Substitutions in a minibinder against peptidase M15

The target is peptidase M15 from Fretibacterium, possibly a single domain of it.

Target sequence: MGDLTEHFSRHELACRCGCGLFNARGRLLATLEAIRKAVGKSVHIESGCRCAEKNADIGGKPDSGHLTGEAADIWVEGLSNRDLGVVIKDLHRRKLLPYLRYCYLIRGRTTTRVHVGVDEKPRRGVFGF

Starting binder sequence: GEVEIEMFVLDENGELVSYTLDEAKEEIEKLRAEGDEKRLEKMEELYEFMKEILKEAEEDDAQ

Structure prediction before any mutation:
């Protein structure tokens, strides 16, 4: 296993079940790199690629971008989801995230993370394209 | 619910706009009153997408 990009390695994005699935799209990697460079500190991948079995096990939808290498759930140590969301919005406004299609912030009792999606075909309900 | 979502989607101009679940619901009510059926359909689809995401996130949070 070698480094994929300047700041991300294959193992960080591979399916957490241990099967070795890695189908992360270049557009996802470019998006993650732009965010990493902007925040200036490690971007941790909570969940990247998911095989069909892993996706089903966690209740994921059959059209999940994690299945097609088009989504990642991330967090940055020392940065709130709100602050990370502000960074992402700023980068998009500055045309530095050309592949971003949607993003959502989750705040729960035991989990807080940001989901970024770069789906080539927009999910139903996603405006713009 | 104990889990909250803020969804960022692209508008018709390619700008990111955000909605909480309540804000999406409020927008639906506004669009319905205005009779903007095309935008209403899209916003209803977004609202359903957000509810699906919340259900998944609530299952994750319970683990």
């Amino acid at each position: 296993m070698g480094d994929l990009t300047e700041h991300f390695s294959r193992h960080e994005l591979a399916c957490r079940c241990g099967c070795g699935l890695f189908n992360a799209r270049g557009r996802l990697l470019a998006t993650l790199e732009a965010i990493r460079k902007a925040v200036g500190k490690s971007v941790h991948i909570e969940s990247g690629c998911r095989c069909a079995e892993k996706n089903a096990d966690i209740g994921g939808k059959p059209d999940s971008g994690h299945l097609t290498g088009e989504a990642a759930d991330i967090w940055v140590e020392g940065l709130s989801n709100r602050d990370l969301g502000v960074v992402i919005k700023d980068l998009h406004r500055r045309k530095l995230l050309p592949y971003l299609r949607y993003c959502y912030l989750i705040r729960g009792r035991t989990t807080t993370r940001v989901h970024v999606g770069v789906d080539e075909k927009p999910r139903r309900g996603v405006f713009g394209f | 619910g104990e889990v909250e979502i803020e969804m960022f989607v692209l508008d018709e101009n390619g700008e990111l706009v955000s909605y909480t679940l309540d804000e999406a619901k409020e927008e639906i009510e506004k669009l319905r009153a205005e009779g903007d059926e095309k935008r209403l359909e899209k916003m209803e689809e977004l609202y359903e997408f957000m509810k699906e995401i919340l259900k998944e996130a609530e299952e994750d949070d319970a683990q």

All structures here are computed, as is every verdict on whether binding rises, falls or holds; nothing is measured.

1. Q: The starting binder is the first reference. Its Phe8, in the first strand, rests against target Gly85, Lys89, Cys103 and Leu105 and pairs backbones with Cys103. Is the predicted effect of Phe8Met on affinity positive, negative or null? A: Strongly negative. No reliable complex emerges. Flexible methionine may fill this site less firmly than a flat ring does.

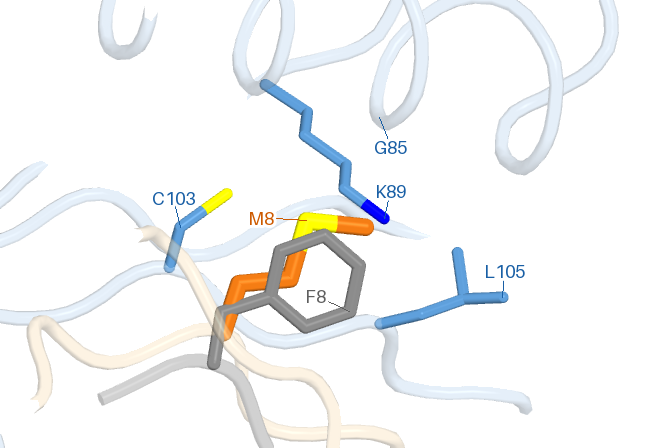
Phe8Met near target Gly85, Lys89, Cys103 and Leu105, with the old side chain gray, the new one orange and target residues blue. Here and below, any dashes link polar atoms that lie close in one sampled model; the text counts only contacts that most of the models share.

2. Q: Binder Leu46, in the second helix, has no consistent target contact. Is the Leu46Pro variant predicted to bind more strongly? A: No, far more weakly, and its placement becomes uncertain. Proline lacks the backbone NH that helical hydrogen bonding needs, so it probably disrupts the binder's fold.

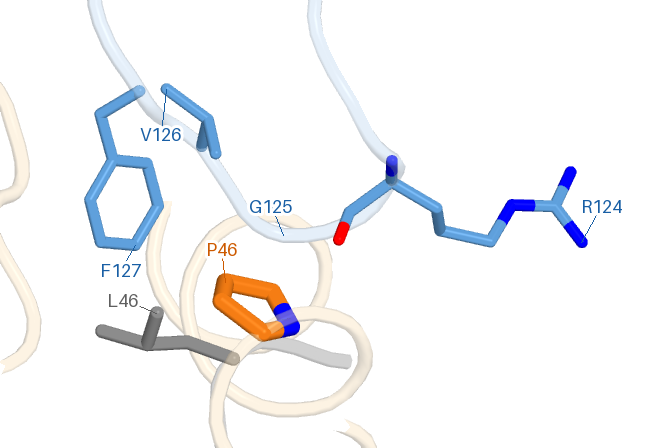
Leu46Pro overlaid on the reference pose, near target Arg124, Gly125, Val126 and Phe127.

3. Q: Binder Asp11, in the first strand, only grazes target Gly128. Asp11Leu: keep or toss? A: Toss; predicted binding worsens greatly. Leucine does reach target Phe129, so the contacts do not explain the loss. Aspartate may help stabilize the nearby turn in the binder.

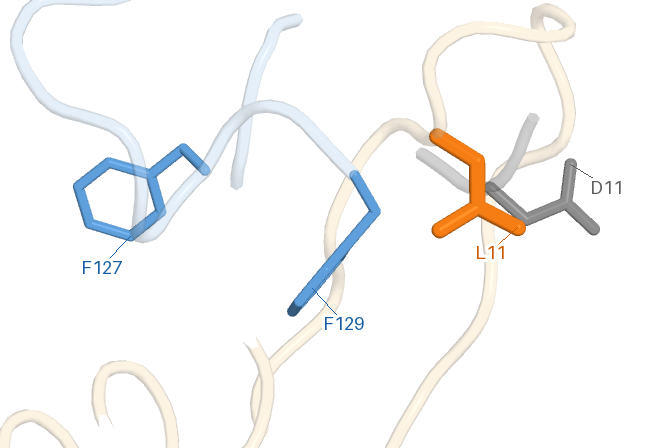
Asp11Leu near target Phe127 and Phe129.

4. Q: Binder Val3, in a loop, leans on target Gly108. Binder Asp61, in the second helix, nestles against the target's Gly108–Thr111 loop and hydrogen-bonds to Arg109, Thr110 and Thr111. How does Val3Asp+Asp61Ser affect computed affinity? A: Very negatively. The binder finds no convincing position. Serine may be a poor replacement for the carboxylate that grips this loop, but the new charge at position 3 could also be responsible.

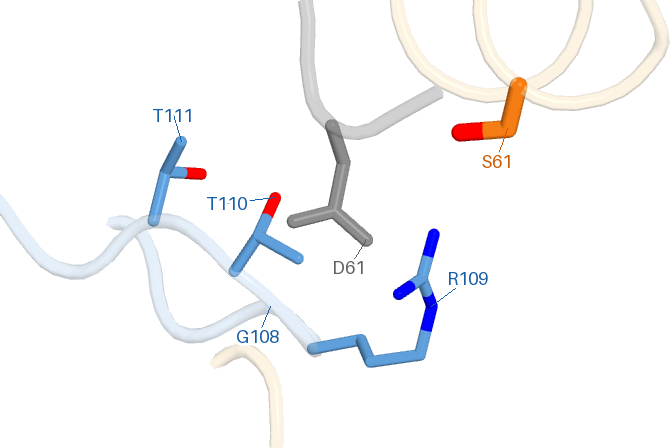
Asp61Ser overlaid on the reference pose, near target Gly108, Arg109, Thr110 and Thr111.

5. Q: In the binder's first strand, Glu4 pairs backbones with target Arg107, and Asp11 brushes Gly128. Is Glu4Gln+Asp11Val expected to bind more tightly? A: No, much less tightly, with no dependable complex. Glutamine could preserve the backbone bond, though it gives up a charge near arginine. Valine echoes the nonpolar substitution in variant 3, but neither change is isolated here.

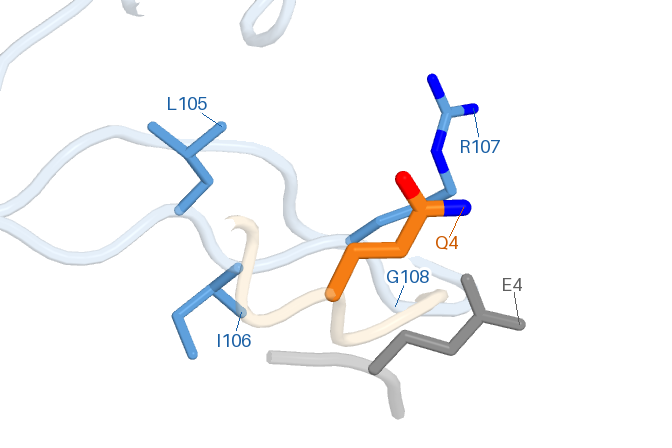
Glu4Gln overlaid on the reference pose, near target Leu105, Ile106, Arg107 and Gly108.

6. Q: Binder Glu2, in a loop, lies loosely beside target Arg107, Gly108 and Arg109. Binder Phe49, in the second helix, contacts target Tyr102, Arg123 and Val126. Glu2Gly+Phe49Trp: keep or toss? A: Keep; modelled binding improves, and this becomes the reference. Trp49 meets Tyr102, Lys121 and Val126, while Gly2 skims Arg107 and Gly108. Binder Leu16 loses contact with target Lys89. The larger ring plausibly covers this partly nonpolar patch better, although the gain belongs to the pair.

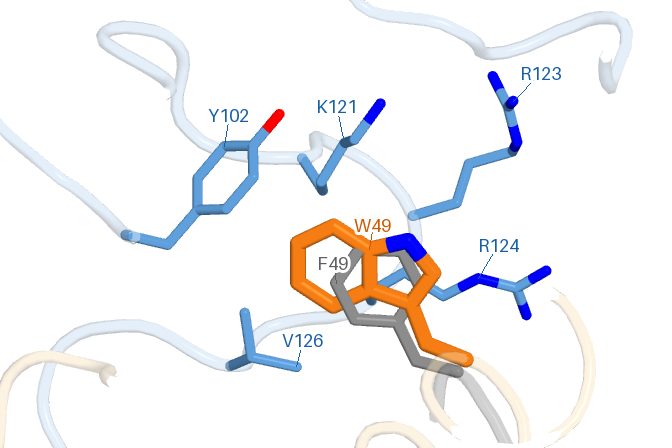
Phe49Trp near target Tyr102, Lys121, Arg123, Arg124 and Val126.

7. Q: Binder Glu6, in the first strand, pairs backbones with target Leu105. Binder Glu56, in the second helix, makes glancing contact with target Gly59, Gly60, Lys61 and Arg113. Is the predicted effect of Glu6Lys+Glu56Lys positive, negative or null? A: Strongly negative. The complex is no longer well defined. Reversing both charges may be too much for a target face rich in lysine and arginine; this variant alone cannot apportion the blame.

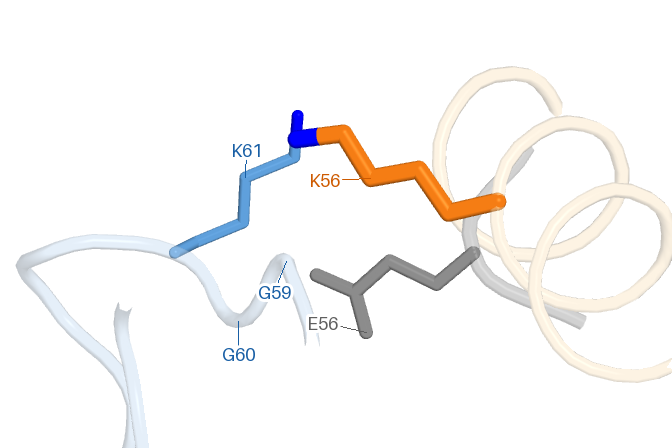
Glu56Lys overlaid on the reference pose, near target Gly59, Gly60 and Lys61.

8. Q: Binder Leu16, in the second strand, rests on target His92. Is Leu16Val a stronger binder in the prediction? A: No, a much weaker one. Valine still touches His92, and binder Glu6 gains a salt bridge to target Lys89. However, binder Phe8 loses its packing with target Leu105, and binder Leu10 with target Arg101. The shorter side chain may change how the neighboring strand sits.

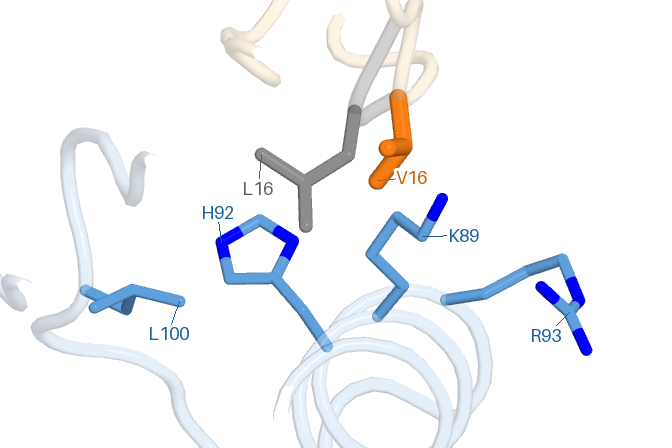
Leu16Val near target Lys89, His92, Arg93 and Leu100.

9. Q: Binder Arg39, in the second helix, makes no lasting target contact. Arg39Leu: keep or toss? A: Toss; expected binding falls sharply, and the binder cannot be placed reliably. The contacts offer no explanation, though arginine may support the binder's own structure.

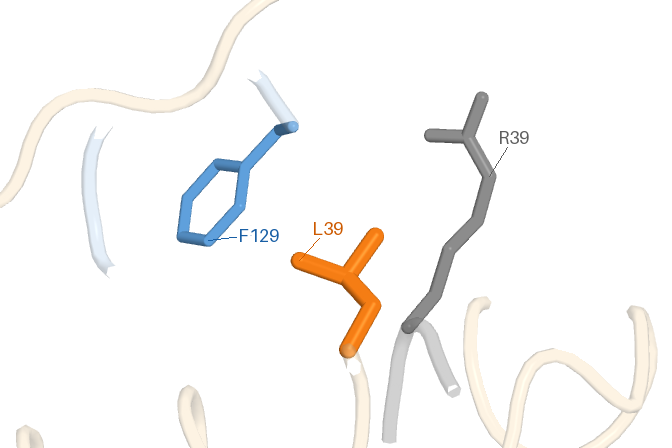
Arg39Leu overlaid on the reference pose, near target Phe129.

10. Q: Binder Leu10, in the first strand, lies against target His92 and Arg101 and shares a backbone hydrogen bond with Gly128. What effect does Leu10Ile have on predicted affinity? A: Essentially none, so the reference stands. Isoleucine retains the packing but drops the backbone bond. Meanwhile binder Leu16 gains contact with target Lys89 and Leu100, and binder Glu45 hydrogen-bonds to the backbone of target Gly125. An equally large nonpolar side chain seems to suffice.

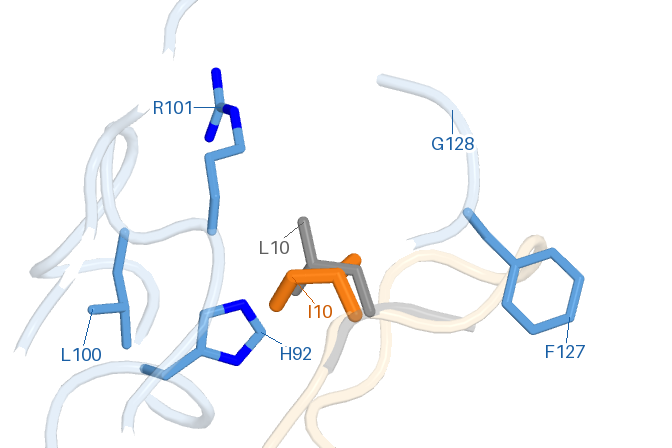
Leu10Ile near target His92, Leu100, Arg101, Phe127 and Gly128.

11. Q: Binder Glu56 still only brushes target Gly59, Gly60, Lys61 and Arg113. Is Glu56Lys alone predicted to bind more strongly? A: Yes, and it becomes the reference. Lysine packs against Gly59 and hydrogen-bonds to the backbone of target Ile58, probably because its long side chain can donate to a carbonyl, which glutamate cannot. Binder Phe8 also gains contact with target Gly85, and binder Leu10 and Lys42 with target Phe127. The loss in variant 7 thus points to Glu6Lys, alone or in combination.

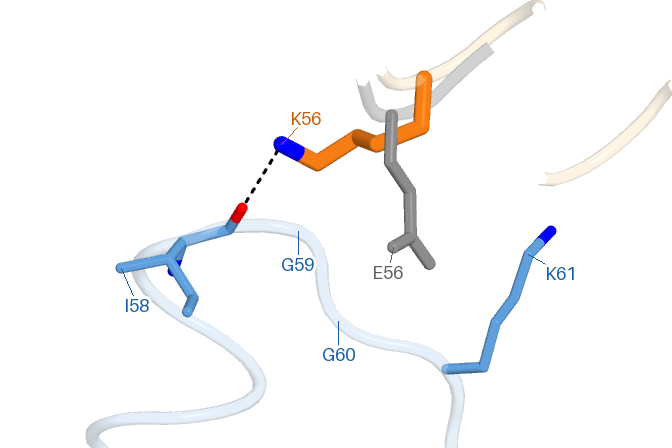
Glu56Lys near target Ile58, Gly59, Gly60 and Lys61.

12. Q: In the new reference, binder Phe8 contacts target Gly85, Lys89, Cys103 and Leu105. Phe8Met on this background: keep or toss? A: Either; computed binding is about the same, and Phe8 stays. Methionine keeps these partners except Gly85, and binder Ser18 gains a hydrogen bond to Lys89. Binder Glu6 loses its packing on Leu105, and Leu10 its backbone bond to target Phe127. The contrast with variant 1 suggests that the improved binder can absorb a change the starting one could not.

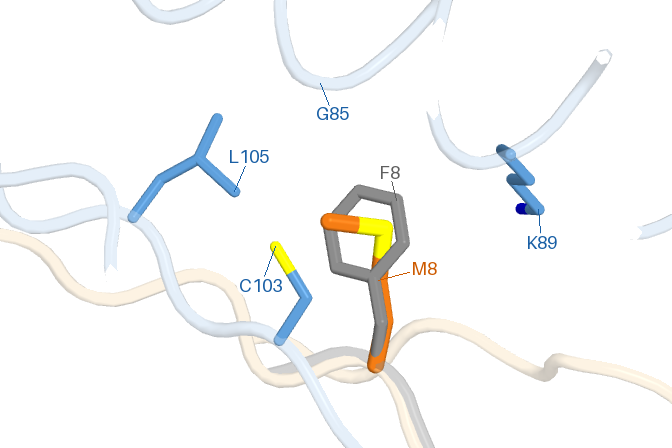
Phe8Met near target Gly85, Lys89, Cys103 and Leu105.

13. Q: Binder Asp60, in the second helix, forms a salt bridge with target Arg113. Is the modelled effect of Asp60Asn positive, negative or null? A: Negative. Asparagine loses the bridge and merely grazes target Thr110 and Thr111. Binder Asp61 loses some hydrogen bonds to those threonines, and binder Ala57 leaves target Ile106. Since the shape hardly changes, the charge probably anchors this end of the helix.

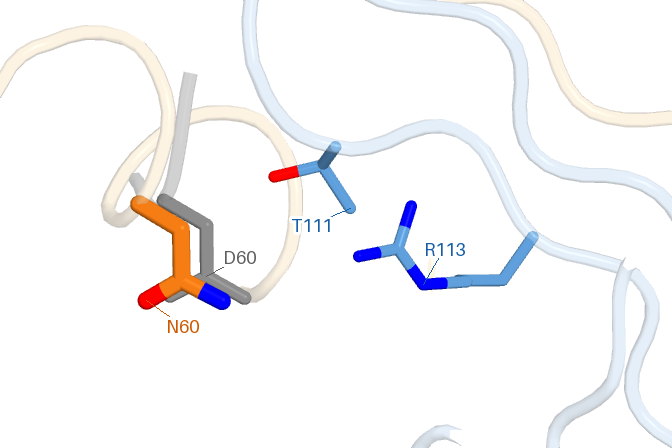
Asp60Asn near target Thr111 and Arg113.

14. Q: Binder Phe8 occupies the site by target Cys103 and Leu105, while binder Asp61 hydrogen-bonds to the target's Arg109–Thr111 stretch. Is Phe8Trp+Asp61His predicted to be a stronger binder? A: No, a far weaker one, without a trustworthy pose. Tryptophan may crowd its site, and histidine may be unable to reproduce the carboxylate's bonds. Either could account for the result.

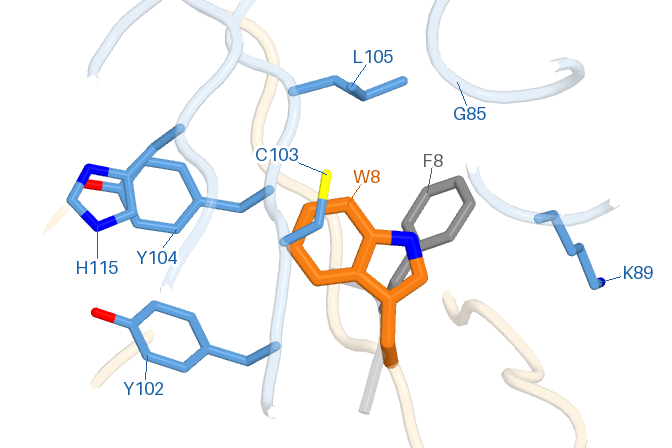
Phe8Trp overlaid on the reference pose, near target Gly85, Lys89, Cys103 and Leu105.

15. Q: Binder Phe8 has the same partners, and binder Lys42, in the second helix, lies on target Phe127. Phe8Thr+Lys42Gln: keep or toss? A: Toss; predicted binding drops steeply, and no clear complex forms. Small, polar threonine probably leaves the Phe8 site underfilled, though glutamine may also cover Phe127 less well.

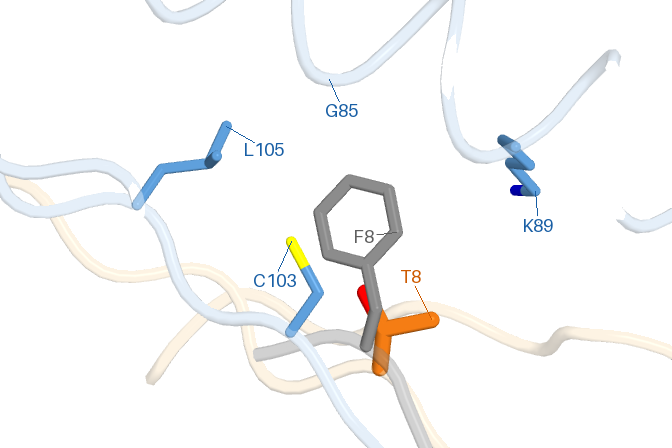
Phe8Thr overlaid on the reference pose, near target Gly85, Lys89, Cys103 and Leu105.

16. Q: Binder Asp60 is salt-bridged to target Arg113. What is the expected effect of Asp60Glu on affinity? A: About null, and the reference is unchanged. Glutamate preserves the bridge. Together with variant 13, this suggests that negative charge matters more here than exact length.

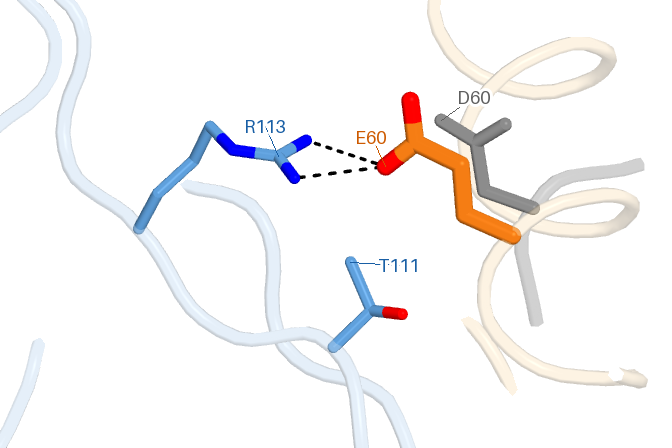
Asp60Glu near target Thr111 and Arg113.

17. Q: In the binder's first strand, Glu6 lies against target Leu105 and pairs with its backbone, while Val9 touches target Phe127. Is Glu6Leu+Val9Ile computed to bind more strongly? A: No, far more weakly, and the pose is unresolved. Isoleucine is the milder change, and variant 7 also removes Glu6, so the lost acid is a suspect. Extra bulk at position 9 is not ruled out.

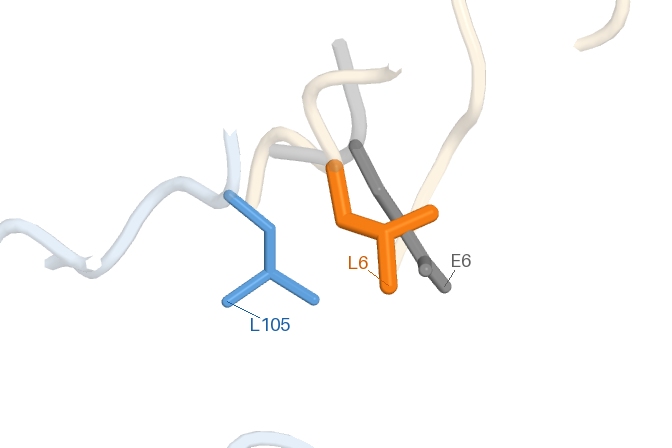
Glu6Leu overlaid on the reference pose, near target Leu105.

18. Q: Binder Val3 touches target Gly108, and binder Ile53, in the second helix, sits on target Tyr104 and Ile106. Val3Phe+Ile53Val: keep or toss? A: Toss; predicted binding is much worse. The binder shifts, and neither new residue holds a steady target contact. Binder Glu6, Leu10 and Ala57 lose their packing on target Leu105, His92 and Ile106, respectively. Phenylalanine may be too bulky, valine too short, or both.

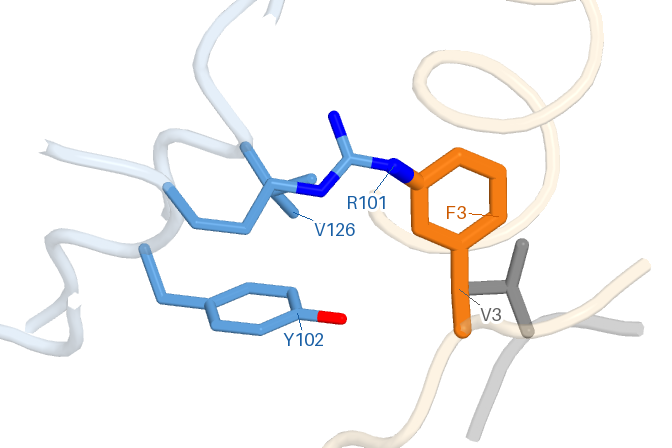
Val3Phe, with the old binder overlaid on the new pose, near target Arg101, Tyr102 and Val126.

19. Q: Binder Val9, in the first strand, rests on target Phe127. Is the predicted effect of Val9Pro positive, negative or null? A: Strongly negative, with no credible placement. Proline probably distorts the strand that pairs with the target and removes a backbone donor needed within the binder's sheet.

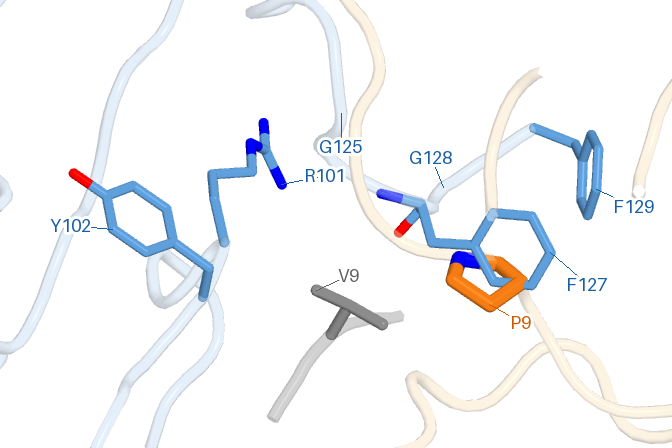
Val9Pro overlaid on the reference pose, near target Arg101, Tyr102, Phe127 and Gly128.

The best design is variant 11, which carries Glu2Gly+Phe49Trp+Glu56Lys. It is predicted to bind far better than the starting binder, and its interface is modelled with confidence.

Final binder sequence: GGVEIEMFVLDENGELVSYTLDEAKEEIEKLRAEGDEKRLEKMEELYEWMKEILKKAEEDDAQ

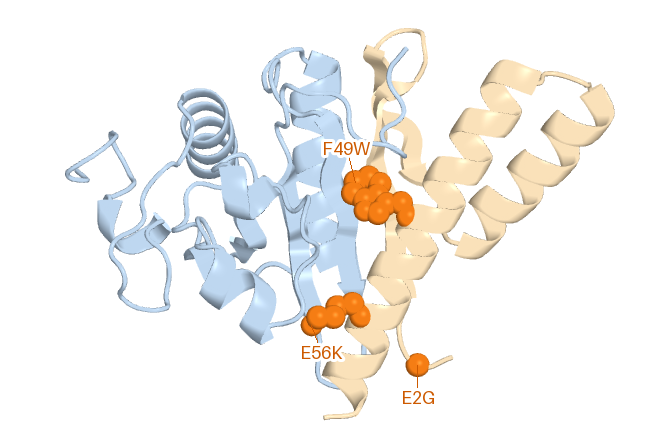
The whole final complex, with the target pale blue, the binder pale orange and the side chains that differ from the start as orange spheres.

For this target, the predictions favor a binder strand whose positions 4, 6 and 8 pair backbones with target Arg107, Leu105 and Cys103. Position 8 suits phenylalanine, with methionine tolerated only in the improved binder. Position 10 accepts leucine or isoleucine against target His92 and Arg101, while neighboring position 16 prefers leucine to valine.

Along the binder's second helix, they favor a large aromatic at 49 against target Tyr102 and Val126, although tryptophan is tested only alongside Gly2. They also favor lysine at 56 for the backbone of target Ile58, and either acid at 60 for target Arg113. Binder Glu6, Ile53 and Asp61 appear worth retaining, on evidence from paired substitutions only.

The predictions argue against proline in the binder's pairing strand or second helix, against neutralizing Asp60, and against leucine in place of Asp11 or Arg39, even though those residues have little or no contact with the target.